Designing a minibinder against 8-oxo-dGTP diphosphatase

The surface of 8-oxo-dGTP diphosphatase covered by this binder had two adjoining parts: an acidic loop leading into a helix, and a set of beta strands bearing both hydrophobic and charged side chains. The binder was a helical miniprotein of 94 residues.

Target sequence: MVVVAGALLDEHGRVLIAARPPGKHMAGRWEFPGGKIADGESPEAALRRELREELGVEIQHCRFEMSLVHAYPDREVELLFHVIEAWIGTPESREGQALRWVPIAALGDEDILEADLPFIRTLQRHVGSAR

Starting binder sequence: RSLAEEFFRKGLPARERLRLARRLFEKHGLSLEEFLAAEERDSDEAWRIAQELARRVLSPGGEEPDPEEVSSLAARIYGRALQAYREVMEELAQ

At the outset, the binder's fourth helix laid W47 against target E41, S42 and P43, while D44 hydrogen-bonded to target S42. Its fifth helix crossed the strands, meeting target V2, F64, M66, S67 and E78. All structures and binding effects described here came from computer prediction, not from laboratory measurement.

1. The first design, E to S at position 68, scored above the start. In the binder's fifth helix, the glutamate had made no lasting target contact, whereas the serine hydrogen-bonded to target D39. Binder R86 also gained contact with target E65. A small, neutral hydroxyl probably suited the acidic loop better than another negative charge. The substitution was carried forward.

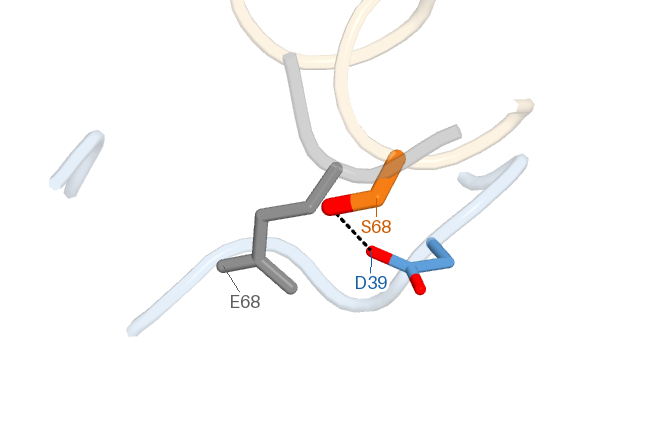
E to S at position 68 beside target D39, with the old side chain in gray, the new one in orange and the target in blue. Dashes in these pictures mark polar contacts in a single prediction; a bond that most other predictions lack is treated as absent in the text.

2. G to R at position 79 was predicted to weaken binding greatly relative to the best design so far. The glycine, also in the fifth helix, had formed a backbone hydrogen bond with target S67. With arginine, the binder could not be placed reliably. The helix probably ran too close to the strand to admit a long side chain, and glycine stayed.

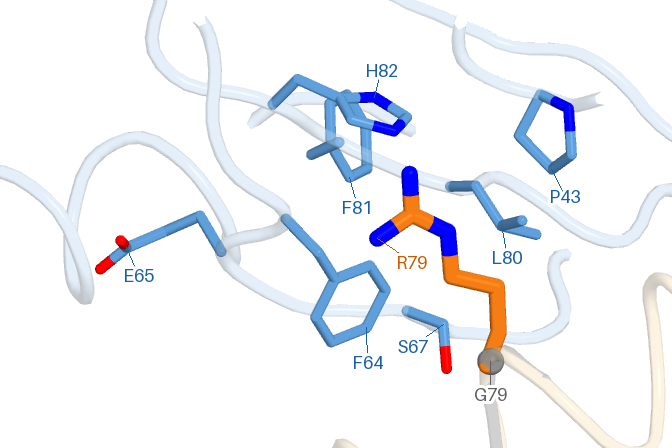
G to R at position 79, overlaid on the earlier design's pose, with target residues including F64, S67 and L80.

3. With L to E at position 82 and R to S at position 86, predicted affinity fell sharply. Binder L82 had rested against target F64, and R86 had engaged target E65 through both its backbone and a salt bridge, besides hydrogen-bonding to target H126. The variant's position on the target was uncertain. A charge beside an aromatic ring, the loss of the arginine, or both could have been responsible. Neither substitution was kept.

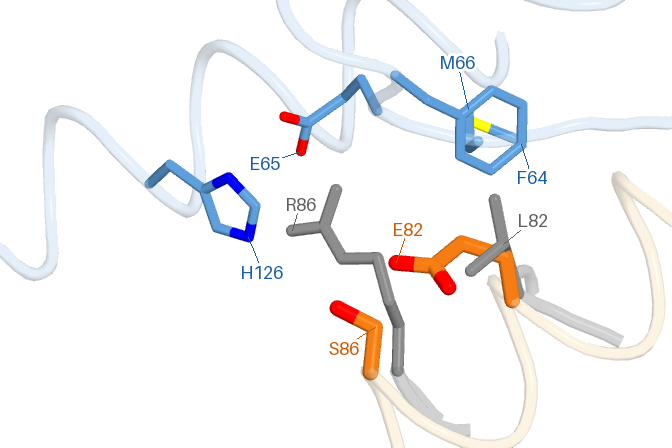
L to E at position 82 and R to S at position 86, with target F64, E65, M66 and H126.

4. The modelled interface improved with E to H at position 39, in the binder's third helix. Both side chains only grazed target F64, so direct contact did not explain the gain. Elsewhere, binder S43 acquired a hydrogen bond to target E44, and binder S71 settled against target D39. Shedding a negative charge near an acidic target may have helped. This became the best design so far.

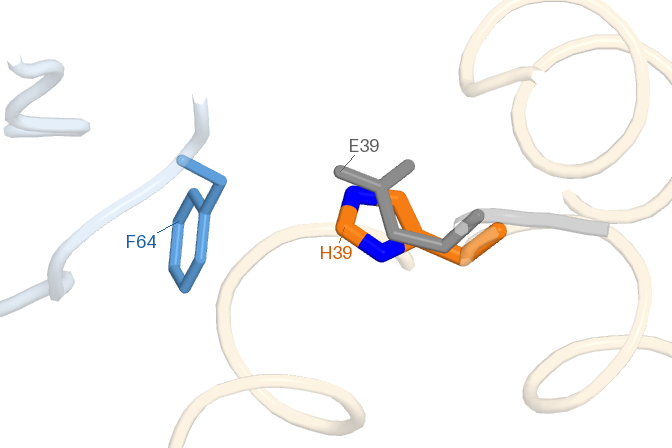
E to H at position 39, with target F64.

5. R to E at position 86 scored far below the best design so far and was dropped. The arginine had hydrogen-bonded to the backbone of target E65, despite lying near the similarly charged target R125. Glutamate, whose side chain cannot donate such a bond, found no steady partner. Binder W47 and S71 also lost contacts with the target loop, suggesting that the change was felt across the interface.

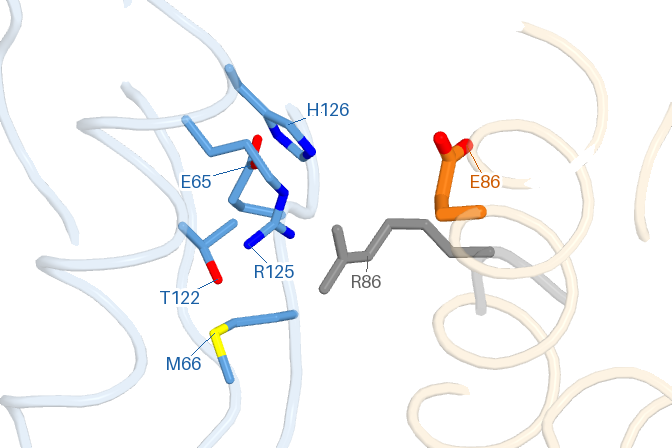
R to E at position 86, with target residues including E65, R125 and H126.

6. The design with W to S at position 47 was expected to be a much weaker binder. The tryptophan had spanned target E41, S42 and P43, where the loop entered the helix, but serine reached only S42. A new hydrogen bond from binder R86 to target H126 did not make up the difference. This patch appeared to need a broad side chain, and tryptophan stayed.

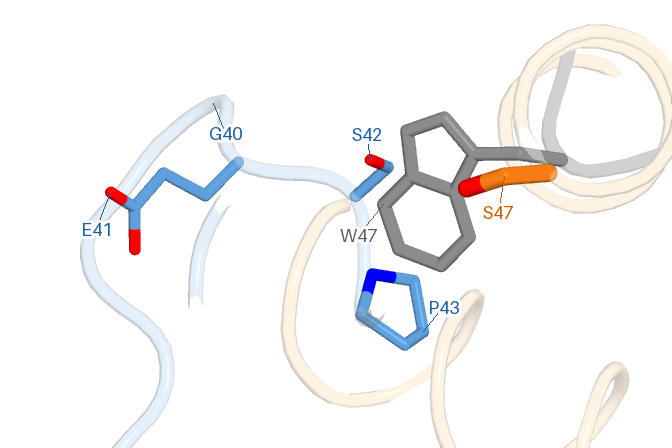
W to S at position 47, with target G40, E41, S42 and P43.

7. Predicted affinity fell with S to Q at position 71. The serine had nestled against target D39 and hydrogen-bonded to the backbone of G40. Glutamine bonded to the backbone of target A38 instead, giving up the original contacts. The shorter side chain seemed to match the distance to the loop better, and it was retained.

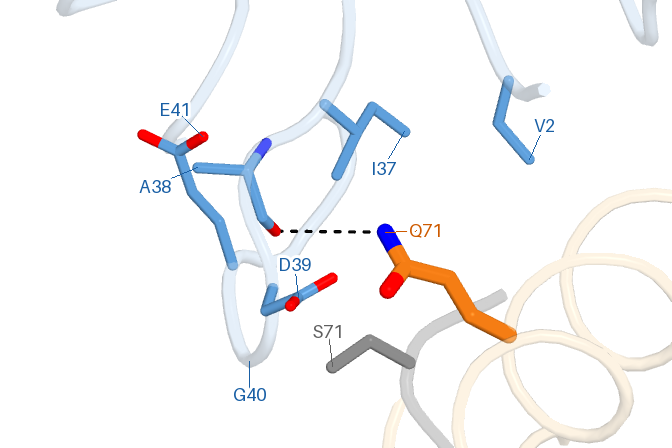
S to Q at position 71, with target V2 and the loop from I37 to E41.

8. L to F at position 82 made the modelled interface deteriorate. Either residue lay against target F64, but with phenylalanine, binder S71, G79 and R80 lost their respective contacts with target D39, S67 and E78. The larger ring may have propped the fifth helix away from the surface. Leucine remained.

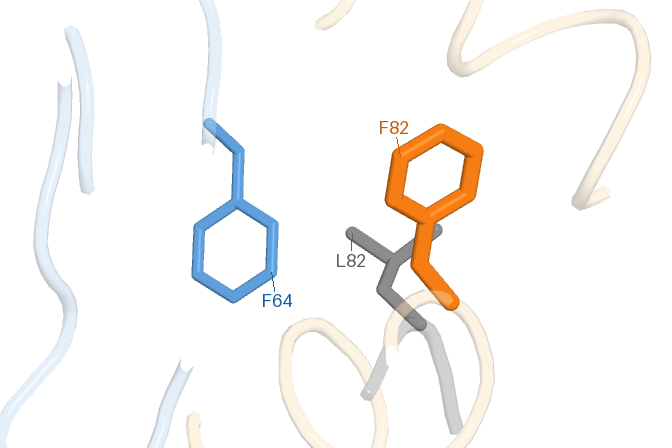
L to F at position 82, with target F64.

9. D to Y at position 44 was predicted to weaken binding and was set aside. In the best design so far, the binder's aspartate had only brushed target S42. Tyrosine made no consistent contact, and binder S71 lost its hold on target D39. The ring apparently found no useful surface to cover from this position.

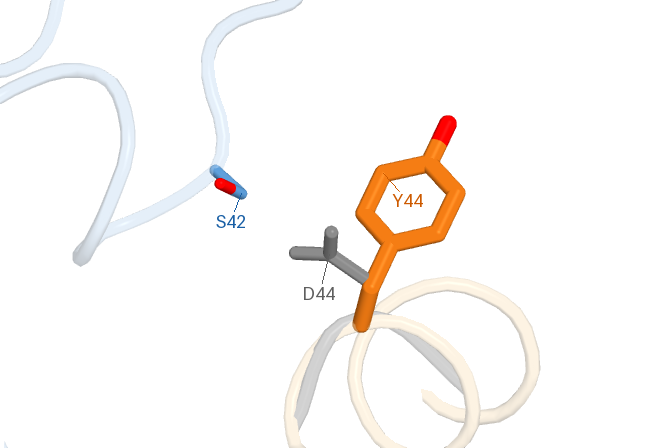
D to Y at position 44, with target S42.

10. Together, W to R at position 47 and R to T at position 86 scored far below the best design so far. No dependable bound arrangement emerged. The pair removed both the ring covering target E41 to P43 and the arginine bonded to the backbone of target E65. Each position had already proved sensitive alone, so both may have contributed, and neither substitution was kept.

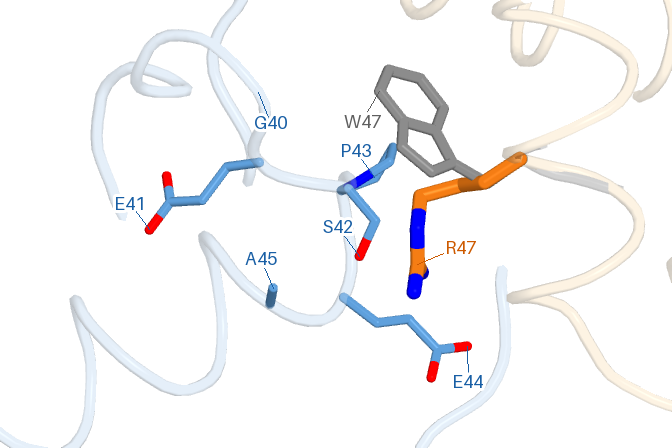
W to R at position 47, overlaid on the earlier design's pose, with target G40 through A45.

11. W to F at position 47 with Y to L at position 78 left predicted affinity about the same. Phenylalanine covered target E41, S42 and P43 as tryptophan had. Binder Y78 had pressed against target P43, whereas leucine only skimmed P43 and L80. Binder R76 also gained contact with target V2. This design alone could not distinguish two neutral changes from two that cancelled, and it was not adopted.

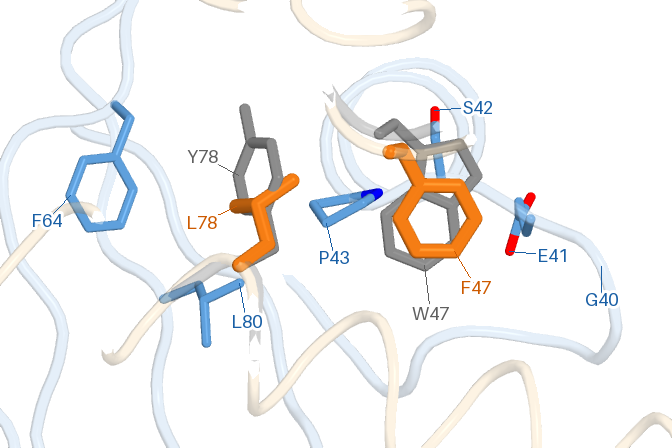
W to F at position 47 and Y to L at position 78, with target G40 through P43, F64 and L80.

12. S to R at position 43 scored about level with the best design so far. The binder's serine had hydrogen-bonded to target E44. Arginine lay along that glutamate, formed a salt bridge with it and reached the backbone of target C62, while binder R86 gained a hydrogen bond to target H126. The cost of ordering a flexible, well-hydrated side chain may have offset these additions. Serine stayed.

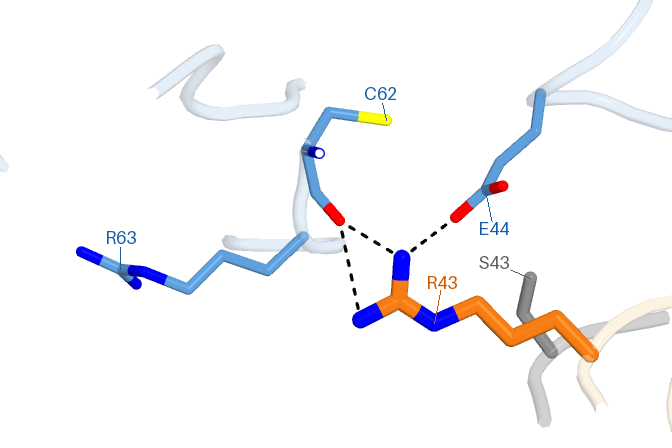
S to R at position 43, with target E44, C62 and R63.

13. With S to G at position 43, the design was expected to be a weaker binder. The hydrogen bond to target E44 gave way to a faint contact, and glycine may also have loosened the binder's fourth helix. Since serine and arginine had fared alike, a side chain able to engage this glutamate seemed to matter more than its length. Glycine was not kept.

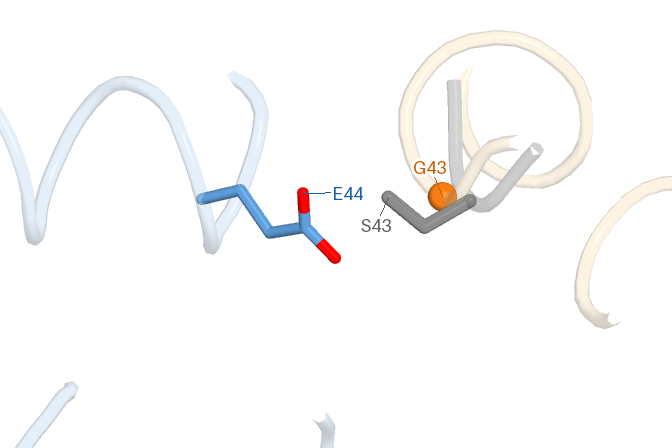
S to G at position 43, with target E44.

14. W to F at position 47, this time alone, was predicted to strengthen binding. Both rings contacted target E41, S42 and P43, so the contacts did not explain the gain, though the smaller ring may have fitted more comfortably. The result also suggested that leucine at binder position 78 had cancelled this benefit in design 11. F47 was carried forward.

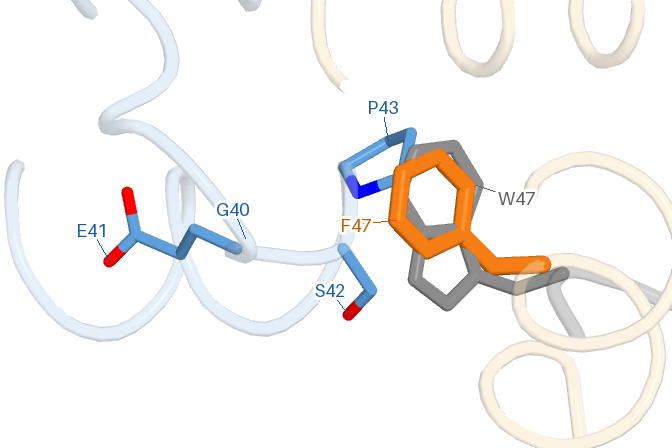
W to F at position 47, with target G40, E41, S42 and P43.

15. Predicted affinity rose with D to E at position 44 and Q to Y at position 83. The binder's new E44 hydrogen-bonded to target S42, as its aspartate had in design 14. Binder Q83 had touched target M66 and bonded to the backbone of S67; tyrosine gave up that bond but spread across target F64, M66 and S67. Elsewhere, binder S68 bonded to target D39 and binder R76 met target V2, while binder Y78 lost contact with target L80. Wider coverage of the hydrophobic strand surface was a plausible cause, but neither substitution was tested alone. Both entered the best design so far.

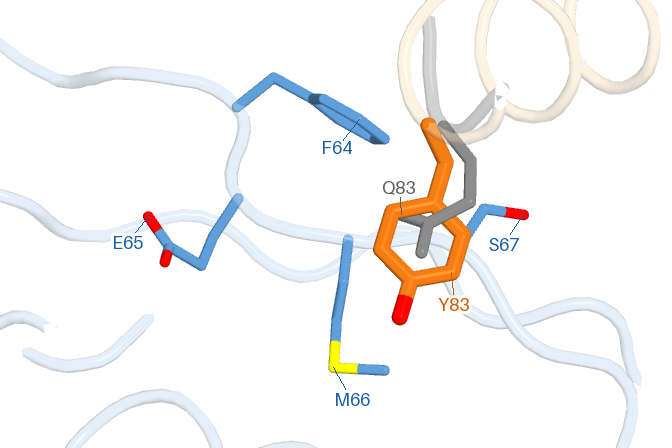
Q to Y at position 83, with target F64, E65, M66 and S67.

16. K to S at position 10 made little difference to predicted binding. The lysine, in a binder loop, had formed a salt bridge with target E76, and serine had no stable contact in its place. The bridge therefore seemed dispensable, as charge pairs exposed to water often are. The best design so far kept its lysine.

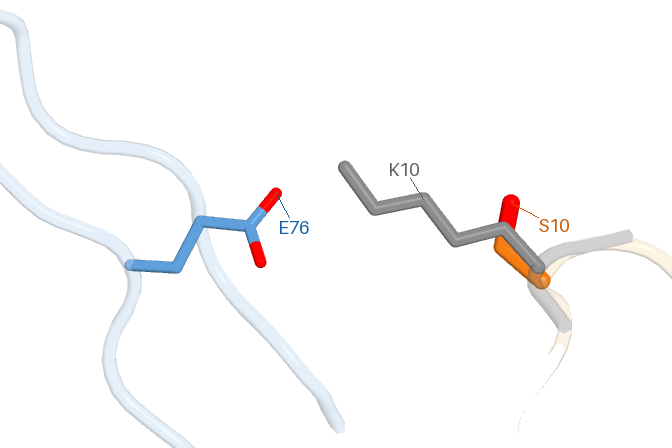
K to S at position 10, with target E76.

17. The modelled interface held roughly steady with Y to W at position 83. Tryptophan preserved the contacts with target F64, M66 and S67, added E65 and hydrogen-bonded to the backbone of S67. Tyrosine had perhaps already captured most of what an aromatic ring could offer here, and it remained.

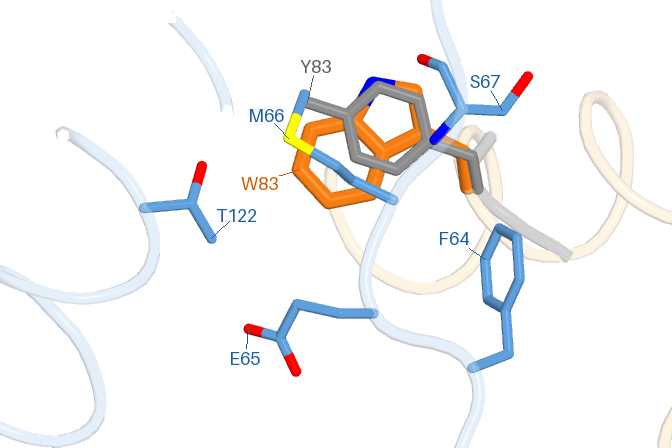
Y to W at position 83, with target F64, E65, M66 and S67.

18. S to E at position 71 with Y to E at position 83 made predicted affinity fall steeply. Binder S71 had fitted against target D39 and G40, and Y83 had covered target F64, M66 and S67. With the glutamates, the binder had no well-defined placement. Repulsion from the acidic loop and loss of hydrophobic cover were both plausible, but could not be separated. The pair was discarded.

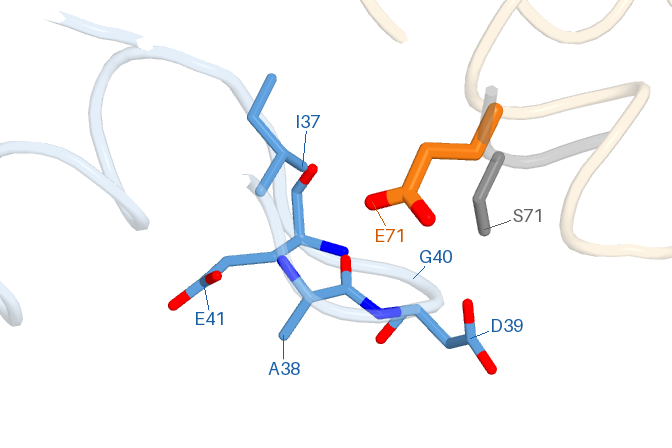
S to E at position 71, with target I37 through E41.

The best design overall was design 15, which scored far above the start and had a confidently predicted interface. It carried E to H at position 39, D to E at position 44, W to F at position 47, E to S at position 68 and Q to Y at position 83.

Final binder sequence: RSLAEEFFRKGLPARERLRLARRLFEKHGLSLEEFLAAHERDSEEAFRIAQELARRVLSPGGEEPDPSEVSSLAARIYGRALYAYREVMEELAQ

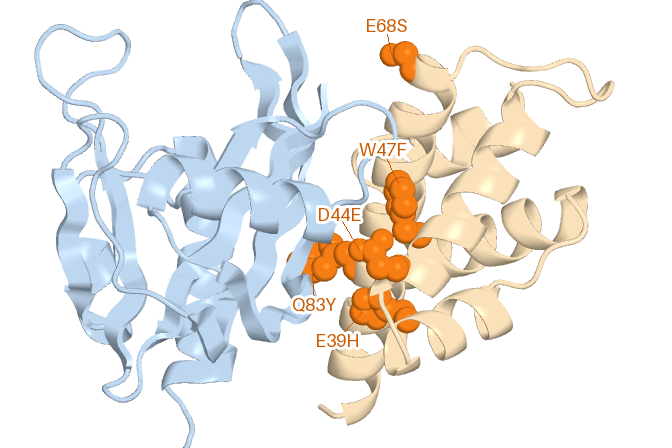
The whole final complex, with the target in pale blue, the binder in pale orange and the side chains that differed from the start as orange spheres.

Along the target's acidic loop and adjoining helix, the predictions favored an aromatic ring accompanied by polar side chains. Binder position 47 covered target E41 to P43, with phenylalanine preferred to tryptophan and serine far behind. Small, neutral serines at binder positions 68 and 71 suited target D39 and G40, and position 43 did best with a hydrogen-bond donor for target E44. Tyrosine at binder position 78, against target P43, appeared preferable to leucine. Histidine was favored over glutamate at binder position 39, for reasons that remained unclear.

Across the strands, the predictions favored a closely seated fifth helix: glycine at binder position 79, leucine at 82 against target F64, and arginine at 86 to engage target E65. Tyrosine and tryptophan served about equally at binder position 83, over target F64 and M66. The changes to avoid were added bulk at binder positions 71, 79 and 82, tyrosine at 44, glycine at 43 and loss of the ring at 47. Every design that put glutamate at 71, 82, 83 or 86 scored far lower, although only position 86 was tested alone. Extra contacts did not by themselves raise predicted affinity; what seemed to count was a side chain whose size and charge matched the surface beneath it.